User: The target is subunit IIA of a PTS lactose/cellobiose transporter from Bacilli: MEEKEIVDRDELAIVSMSTILHAGNARDFIFQAANKAAEGQFDEANQLMKQANDELIEAHHAQTSTIQKEAEGIEIPYSSLFGHAQDHVMTVKTEYNLVKEIIKLYKRLEEK

The starting binder is a nanobody: EVQLVESGGGLVQAGGSLRLSCVASGITIDGLLLAWYRQPPGNERDWVATIIDDILEYADSVKGRFTVSRDNAKNTLYLQMNSLEPEDTATYYCWDLKRQIWGQGTLVTVSS

The two are predicted to dock like this:
Amino acid sequence: MEEKEIVDRDELAIVSMSTILHAGNARDFIFQAANKAAEGQFDEANQLMKQANDELIEAHHAQTSTIQKEAEGIEIPYSSLFGHAQDHVMTVKTEYNLVKEIIKLYKRLEEK
Amino acid sequence: EVQLVESGGGLVQAGGSLRLSCVASGITIDGLLLAWYRQPPGNERDWVATIIDDILEYADSVKGRFTVSRDNAKNTLYLQMNSLEPEDTATYYCWDLKRQIWGQGTLVTVSS
């Protein structure tokens, strides 16, 4: 136990809050992009989707850094908040991928 | 415009209790992503506790002694502090994660 490094629980909470923030920002951009696409403004929708992806990258970096420590043998203590943050990222990534398809559908509807 | 205002700080003897309030204005507190931080004299702000989507997390230094709660009818976040020690002396802030807004802080002084 004492030989084994462990992630600080306070830092894990701070990382988790940062992850939730970035995932939430991404979700806001995704929703705005869907609205712009529904209005036929596809260039704006694509720019908003790029901003969403940038936020998802930030959220993913926070998670990956923590998971990499575990792969290196550093113990990650149990944290419901960290798990919740991971759920935010995965849920928003799914929304991102689905809205990309919705934008393609709007585009096809306009091409007639 | 969203404002957070802390109150309830004061001077208390070690072993005593205080209840801090954070009143939100300009937005309903229901569904806010909120945290308590504290800044000991001459030091940086330290994370104390978080309530996000009904998940509660506490810093190790306060776990078991501090309790976060929310009263949506009063638009108020609370920090109940029990078994206070001189090390708990700090200015306490509430913080809105999404908007990254701080309150003005309330001073808690714990005497020996």
């Amino acid at each position: 136990m004492e030989e084994k490094e462990i992630v600080d629980r306070d830092e894990l909470a701070i990382v988790s809050m940062s992850t939730i923030l970035h995932a939430g920002n991404a979700r806001d951009f995704i929703f705005q992009a869907a609205n712009k696409a529904a209005e036929g403004q596809f260039d704006e929708a694509n720019q908003l989707m790029k901003q969403a992806n940038d936020e998802l990258i930030e959220a993913h970096h926070a998670q990956t850094s923590t998971i990499q420590k575990e792969a290196e043998g550093i113990e990650i203590p149990y944290s419901s908040l960290f798990g919740h943050a991971q759920d935010h990222v995965m849920t928003v990534k799914t929304e991102y991928n689905l809205v990309k398809e919705i934008i393609k559908l709007y585009k096809r509807l306009e091409e007639k | 415009e969203v404002q957070l205002v802390e109150s309830g700080g004061g001077l208390v003897q070690a072993g005593g209790s205080l209840r801090l309030s954070c009143v939100a204005s300009g937005i309903t507190i229901d569904g806010l992503l909120l945290a308590w931080y504290r800044q000991p004299p001459g030091n940086e702000r330290d994370w104390v506790a978080t309530i996000i989507d009904d998940i509660l997390e506490y810093a190790d230094s306060v776990k078991g002694r501090f309790t976060v709660s929310r009263d949506n009818a009063k638009n108020t976040l609370y920090l109940q502090m029990n078994s206070l020690e001189p090390e708990d002396t700090a200015t306490y802030y509430c913080w809105d994660l999404k908007r990254q807004i701080w309150g003005q802080g309330t001073l808690v002084t714990v005497s020996s």

Where do they meet?

Reply: The site is mostly helical. Target R9 and D10 lie at one end, N25 and D28 at the other, and hydrophobic A13, M17, I20 and L21 between them. Alongside are the target's loop residue S79 and helical S80, L81 and H84.

Numbering the nanobody sequentially, its CDR2 reaches the stretch around target L81, CDR3 meets M17, L21 and D28, and the framework lies near R9 and D10. All structures and binding effects here are computed estimates that only experiments could confirm. Each mutant is compared with the reference, the best design so far.

User: Does T50M make the binder stickier to the target?

Reply: No, it is predicted to be far less sticky. Binder T50, in CDR2, rests against target M17, and with methionine there the complex has no reliable placement. The longer side chain may not fit.

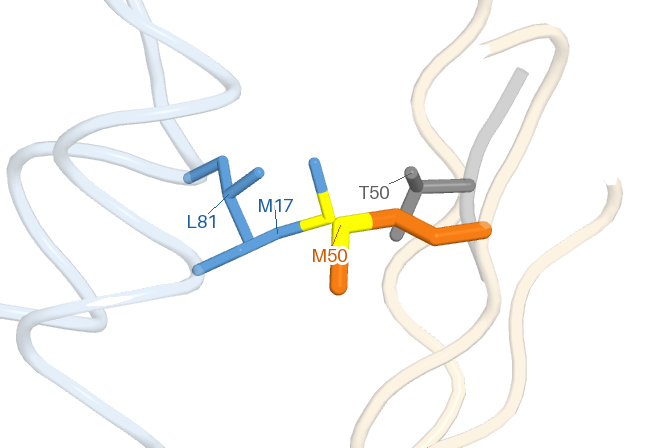
T50M near target M17 and L81, with the old side chain gray, the new one orange and target residues blue. The close-ups each come from a single predicted structure, whose polar contacts are dashed; only those that persist from model to model count as bonds in the text.

User: Which direction does binding move with W95L?

Reply: Nowhere; predicted binding stays about flat, so the reference stands. Binder W95, in CDR3, only grazes target M17, and leucine makes no lasting contact. Binder L33 picks up M17, while D53 loses its hydrogen bond to target H88. The large ring appears dispensable here.

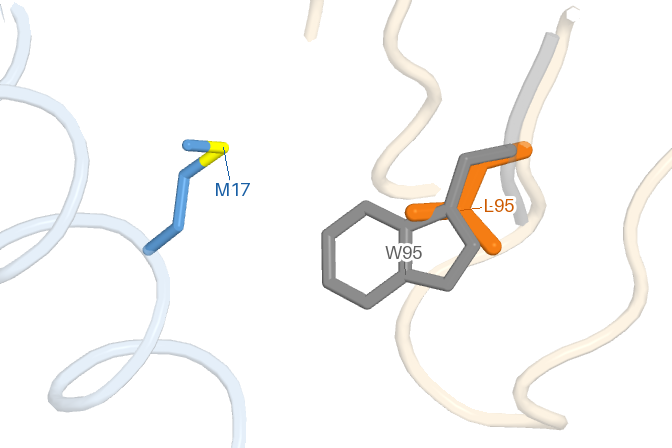
W95L beside target M17.

User: What is the net effect of D30R with A59K?

Reply: A net gain in predicted binding, making this the new reference. In CDR2, A59 hardly reaches target D10, whereas lysine lies against it and forms a salt bridge. Binder D60 loses both its backbone hydrogen bond to D10 and its like-charge encounter with it. Position 30, in CDR1, has no steady contact either way. The salt bridge is a plausible cause, but this pair alone cannot separate the mutations.

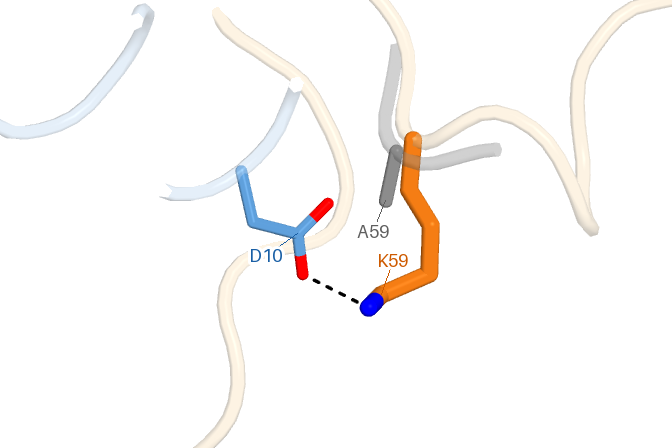
A59K beside target D10.

User: Do I55L, K59R and L97T together leave binding better or worse?

Reply: Neither; modelled binding is about equal, and none is kept. In CDR2, L55 covers target S80, L81 and H84 as isoleucine does, and R59 preserves the salt bridge to D10. In CDR3, L97 touches target M17, I20 and L21, but the smaller threonine reaches only M17. Binder L33 takes up contact with M17 and I20, which may compensate.

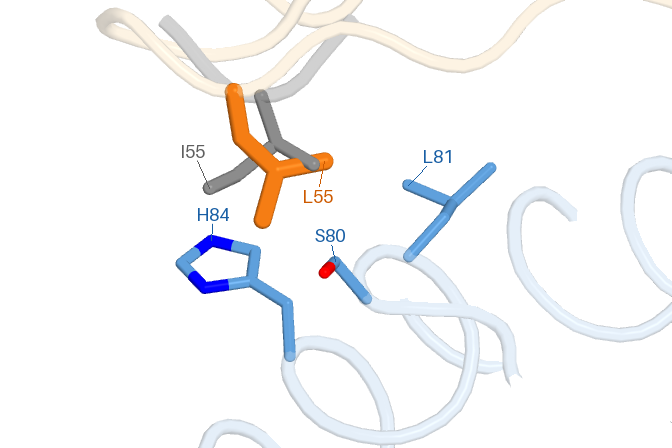
I55L among target S80, L81 and H84.

User: How does the mutant with I55L, Y58W and L97H bind?

Reply: Far more weakly than the reference, by prediction, and without a dependable pose. I55L appears in the previous, neutral mutant, so suspicion falls more on the others. Tryptophan enlarges a CDR2 residue that only skims target R9, and histidine puts a polar ring by hydrophobic M17, I20 and L21. Neither is tested alone.

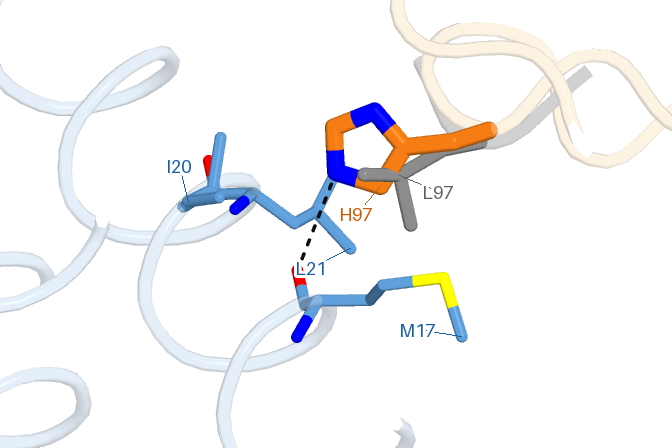
L97H near target M17, I20 and L21.

User: Does K59H cost us anything?

Reply: Yes, a great deal of predicted binding. Histidine still touches target D10 and hydrogen-bonds to it, but the salt bridge is gone. Since histidine is shorter than lysine and mostly uncharged, this suggests that D10 wants a positive partner.

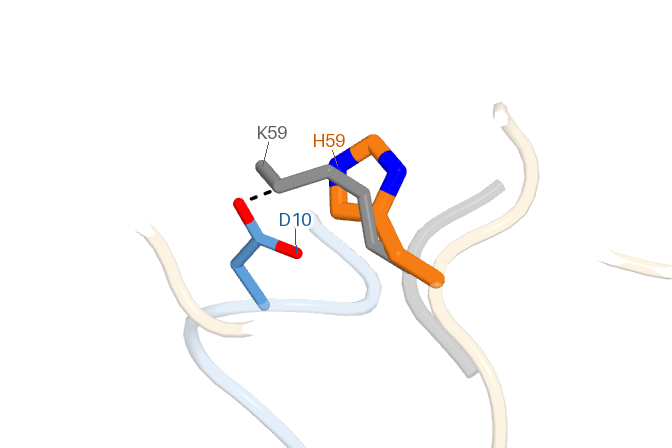
K59H beside target D10.

User: Is the binder stickier with L97F?

Reply: No, it is computed to be about equally sticky, and leucine stays. Despite its size, phenylalanine touches only target M17, giving up I20 and L21. Binder L33 again takes up M17 and I20, so extra bulk seems to redistribute contacts without benefit.

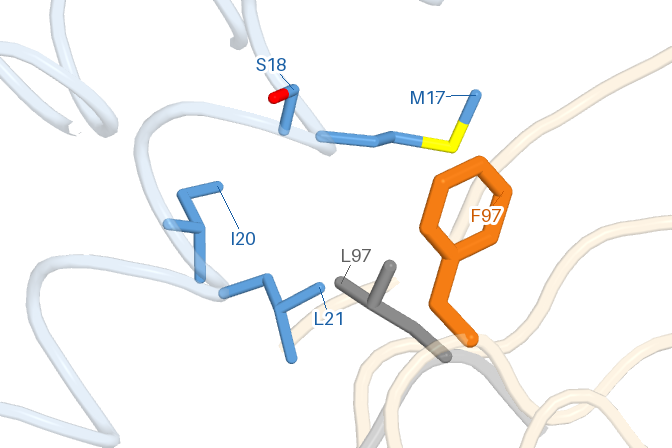
L97F near target M17, I20 and L21.

User: Which way does W95E move binding?

Reply: Downward, in the prediction. In this reference, binder W95 lies against target M17. Glutamate loses that contact, and binder T50 and L97 let go of target L81 and I20 respectively. Leucine also lacks the M17 contact yet is tolerated in the starting design, so the likelier problem is a negative charge beside a hydrophobic surface.

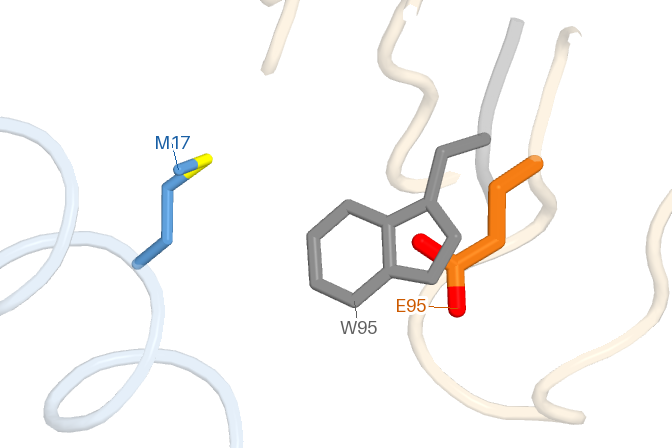
W95E beside target M17.

User: What is the net effect of Y58D?

Reply: A net loss in predicted binding. Tyrosine and aspartate both just brush target R9, so the new charge gains no salt bridge. Elsewhere, binder L97 loses target I20. The contacts explain little, though tyrosine may help support CDR2.

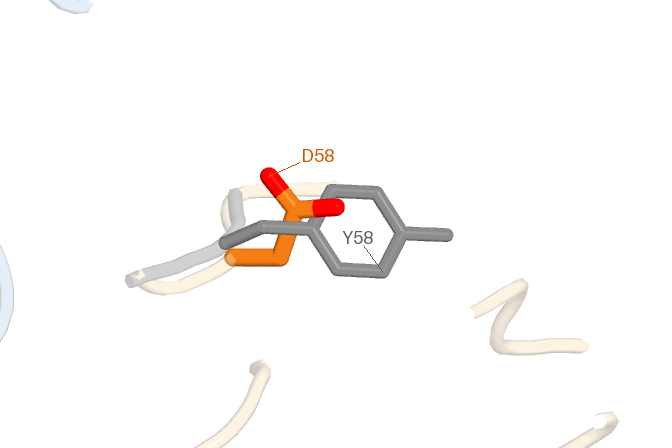
Y58D, with no target residue close enough to be drawn.

User: Does L97M leave binding better or worse?

Reply: Worse, as modelled. Methionine keeps target M17 and L21 but loses I20. Phenylalanine also loses I20 without a penalty, so that alone is no explanation. One possible difference is that binder L33 does not fill in here.

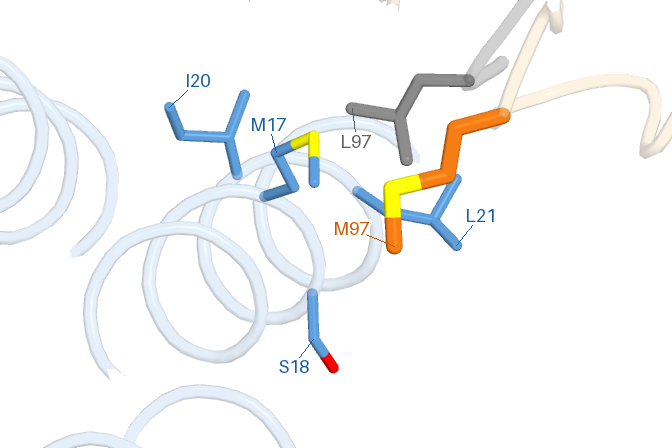
L97M near target M17, I20 and L21.

User: Describe how the mutant with D53Y, I55F and Y58N binds.

Reply: It is expected to bind far more weakly than the reference, and no trustworthy pose emerges. In the reference, binder D53 hydrogen-bonds to target H84 and H88, I55 sits against S80, L81 and H84, and Y58 skims R9. Two new aromatic rings could crowd CDR2 against the target, but the blame cannot be divided among the three mutations.

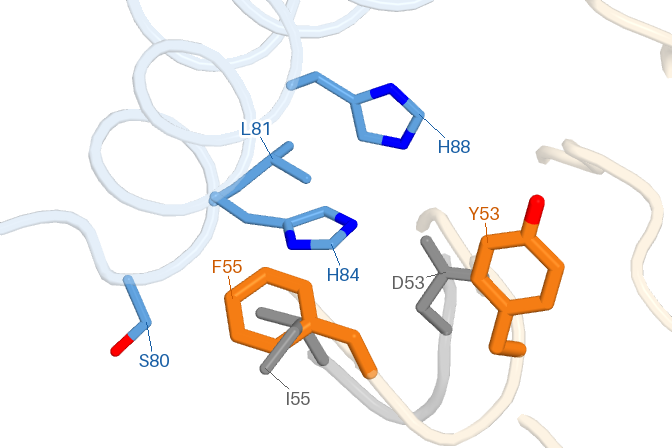
I55F and D53Y near target S80, L81, H84 and H88.

User: Is there a cost to L33F with I55S?

Reply: Yes, predicted binding drops. In CDR1, phenylalanine reaches target I20 and H88, where leucine only grazes I20. Serine at 55 keeps target H84 but gives up S80 and L81. Losing that hydrophobic cover may outweigh the new contacts, although the phenylalanine could itself be unhelpful.

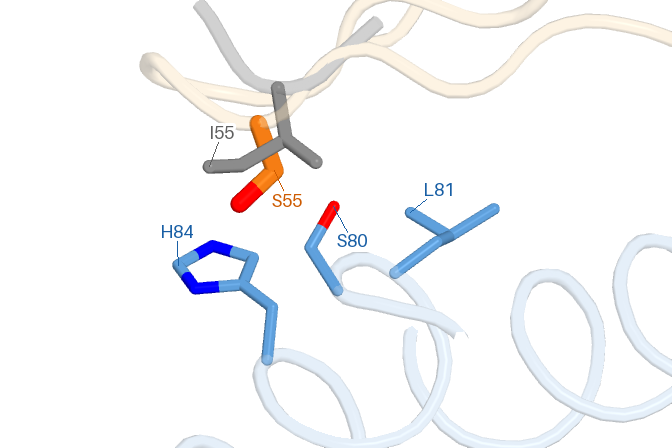
I55S near target S80, L81 and H84.

User: Does K59L make the binder stickier?

Reply: No, less sticky by prediction. Leucine scarcely meets target D10 and cannot form a salt bridge. Together with histidine and arginine, this points to a need for a long, positive side chain. The contacts do not explain why histidine fares worse than leucine.

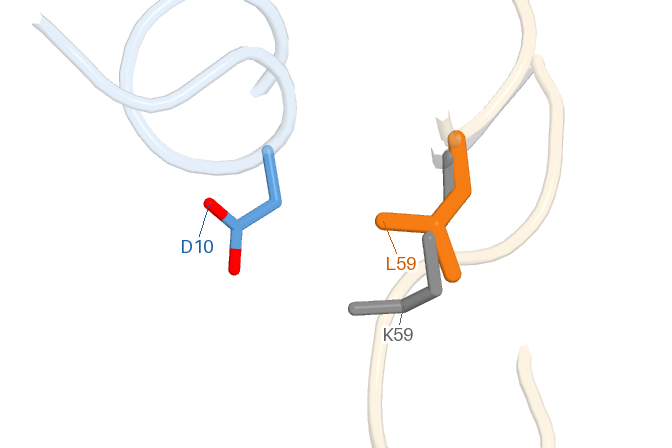
K59L beside target D10.

User: Where does binding go with L32K, I52V and R99N?

Reply: Upward, according to the prediction, and all three enter the reference. In CDR2, I52 touches target I20 and L81, while the smaller valine meets H84 instead. Binder L33 gains M17 and I20, and D53 loses its hydrogen bond to H88. Positions 32 in CDR1 and 99 in CDR3 have no steady contact before or after. The surfaces may settle together better, but no single mutation can be credited.

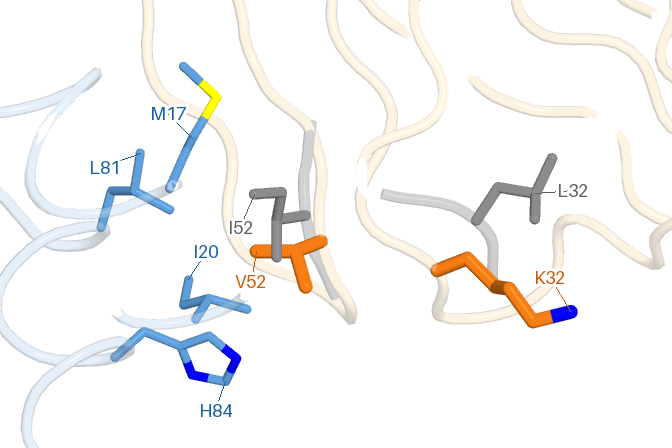
I52V and L32K, shown with target M17, I20, L81 and H84.

User: What is the net effect of L97N?

Reply: A net gain in computed binding, so asparagine is carried forward. It gives up leucine's contacts with target I20 and L21, but stays against M17 and hydrogen-bonds to its backbone. Framework Y37 gains M17 and binder E57 gains a hydrogen bond to target S79, while D53 loses H84. A compact amide may succeed by finding a backbone partner, with L33 already covering I20.

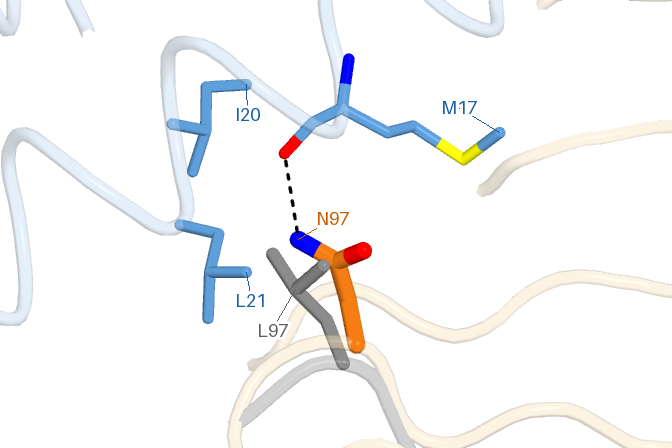
L97N near target M17, I20 and L21.

User: Do E57L and N97D leave binding better or worse?

Reply: Far worse in the prediction, with no credible placement of the binder. In the reference, E57 in CDR2 forms a salt bridge with target R9, hydrogen-bonds to S79 and touches L81. Leucine can make neither polar link. Aspartate at 97 replaces an amide that can donate a hydrogen bond with a negative charge beside M17. Either mutation could be responsible.

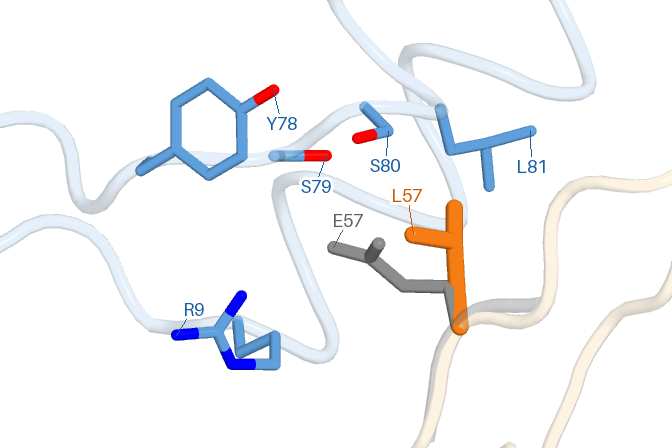
E57L laid onto the earlier design's pose, near target R9, S79 and L81.

User: Which design is best overall, and what does this target want?

Reply: The best carries D30R, L32K, I52V, A59K, L97N and R99N. It is predicted to bind far better than the start, with a confidently modelled interface: EVQLVESGGGLVQAGGSLRLSCVASGITIRGKLLAWYRQPPGNERDWVATIVDDILEYKDSVKGRFTVSRDNAKNTLYLQMNSLEPEDTATYYCWDNKNQIWGQGTLVTVSS

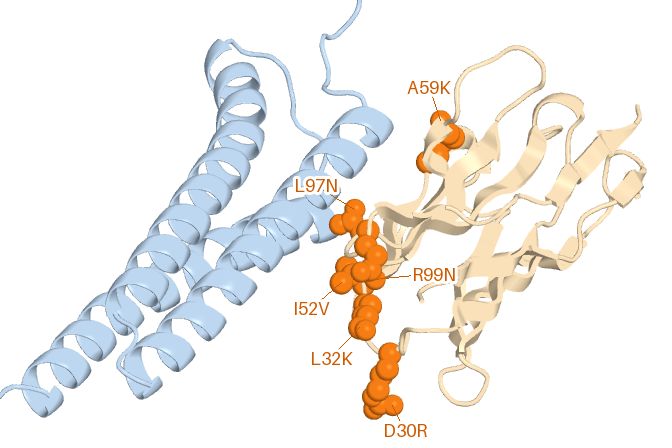
The whole final complex, with the target pale blue, the binder pale orange and side chains that differ from the start as orange spheres.

The predictions favor a hydrophobic center flanked by matched charges. At one end, target D10 wants a long positive residue at binder 59, lysine or probably arginine, while target R9 pairs with binder E57 and D60 and touches W47. At the other, binder K98 forms a salt bridge with D28 and a hydrogen bond with N25, though it is never varied.

In the center, binder L33, Y37 and T50 meet target M17, L33 also covers I20, and Q100 touches L21. Position 97 does best with asparagine, which bonds to the M17 backbone. Against target S80, L81 and H84, the predictions favor a branched hydrophobic residue at 55, with V52 nearby.

They disfavor methionine at 50 or 97, histidine or leucine at 59, glutamate at 95 and aspartate at 58. Aromatic rings at 53 and 55, serine at 55, and removing the charge at 57 are also suspect, though that evidence comes only from combined mutations.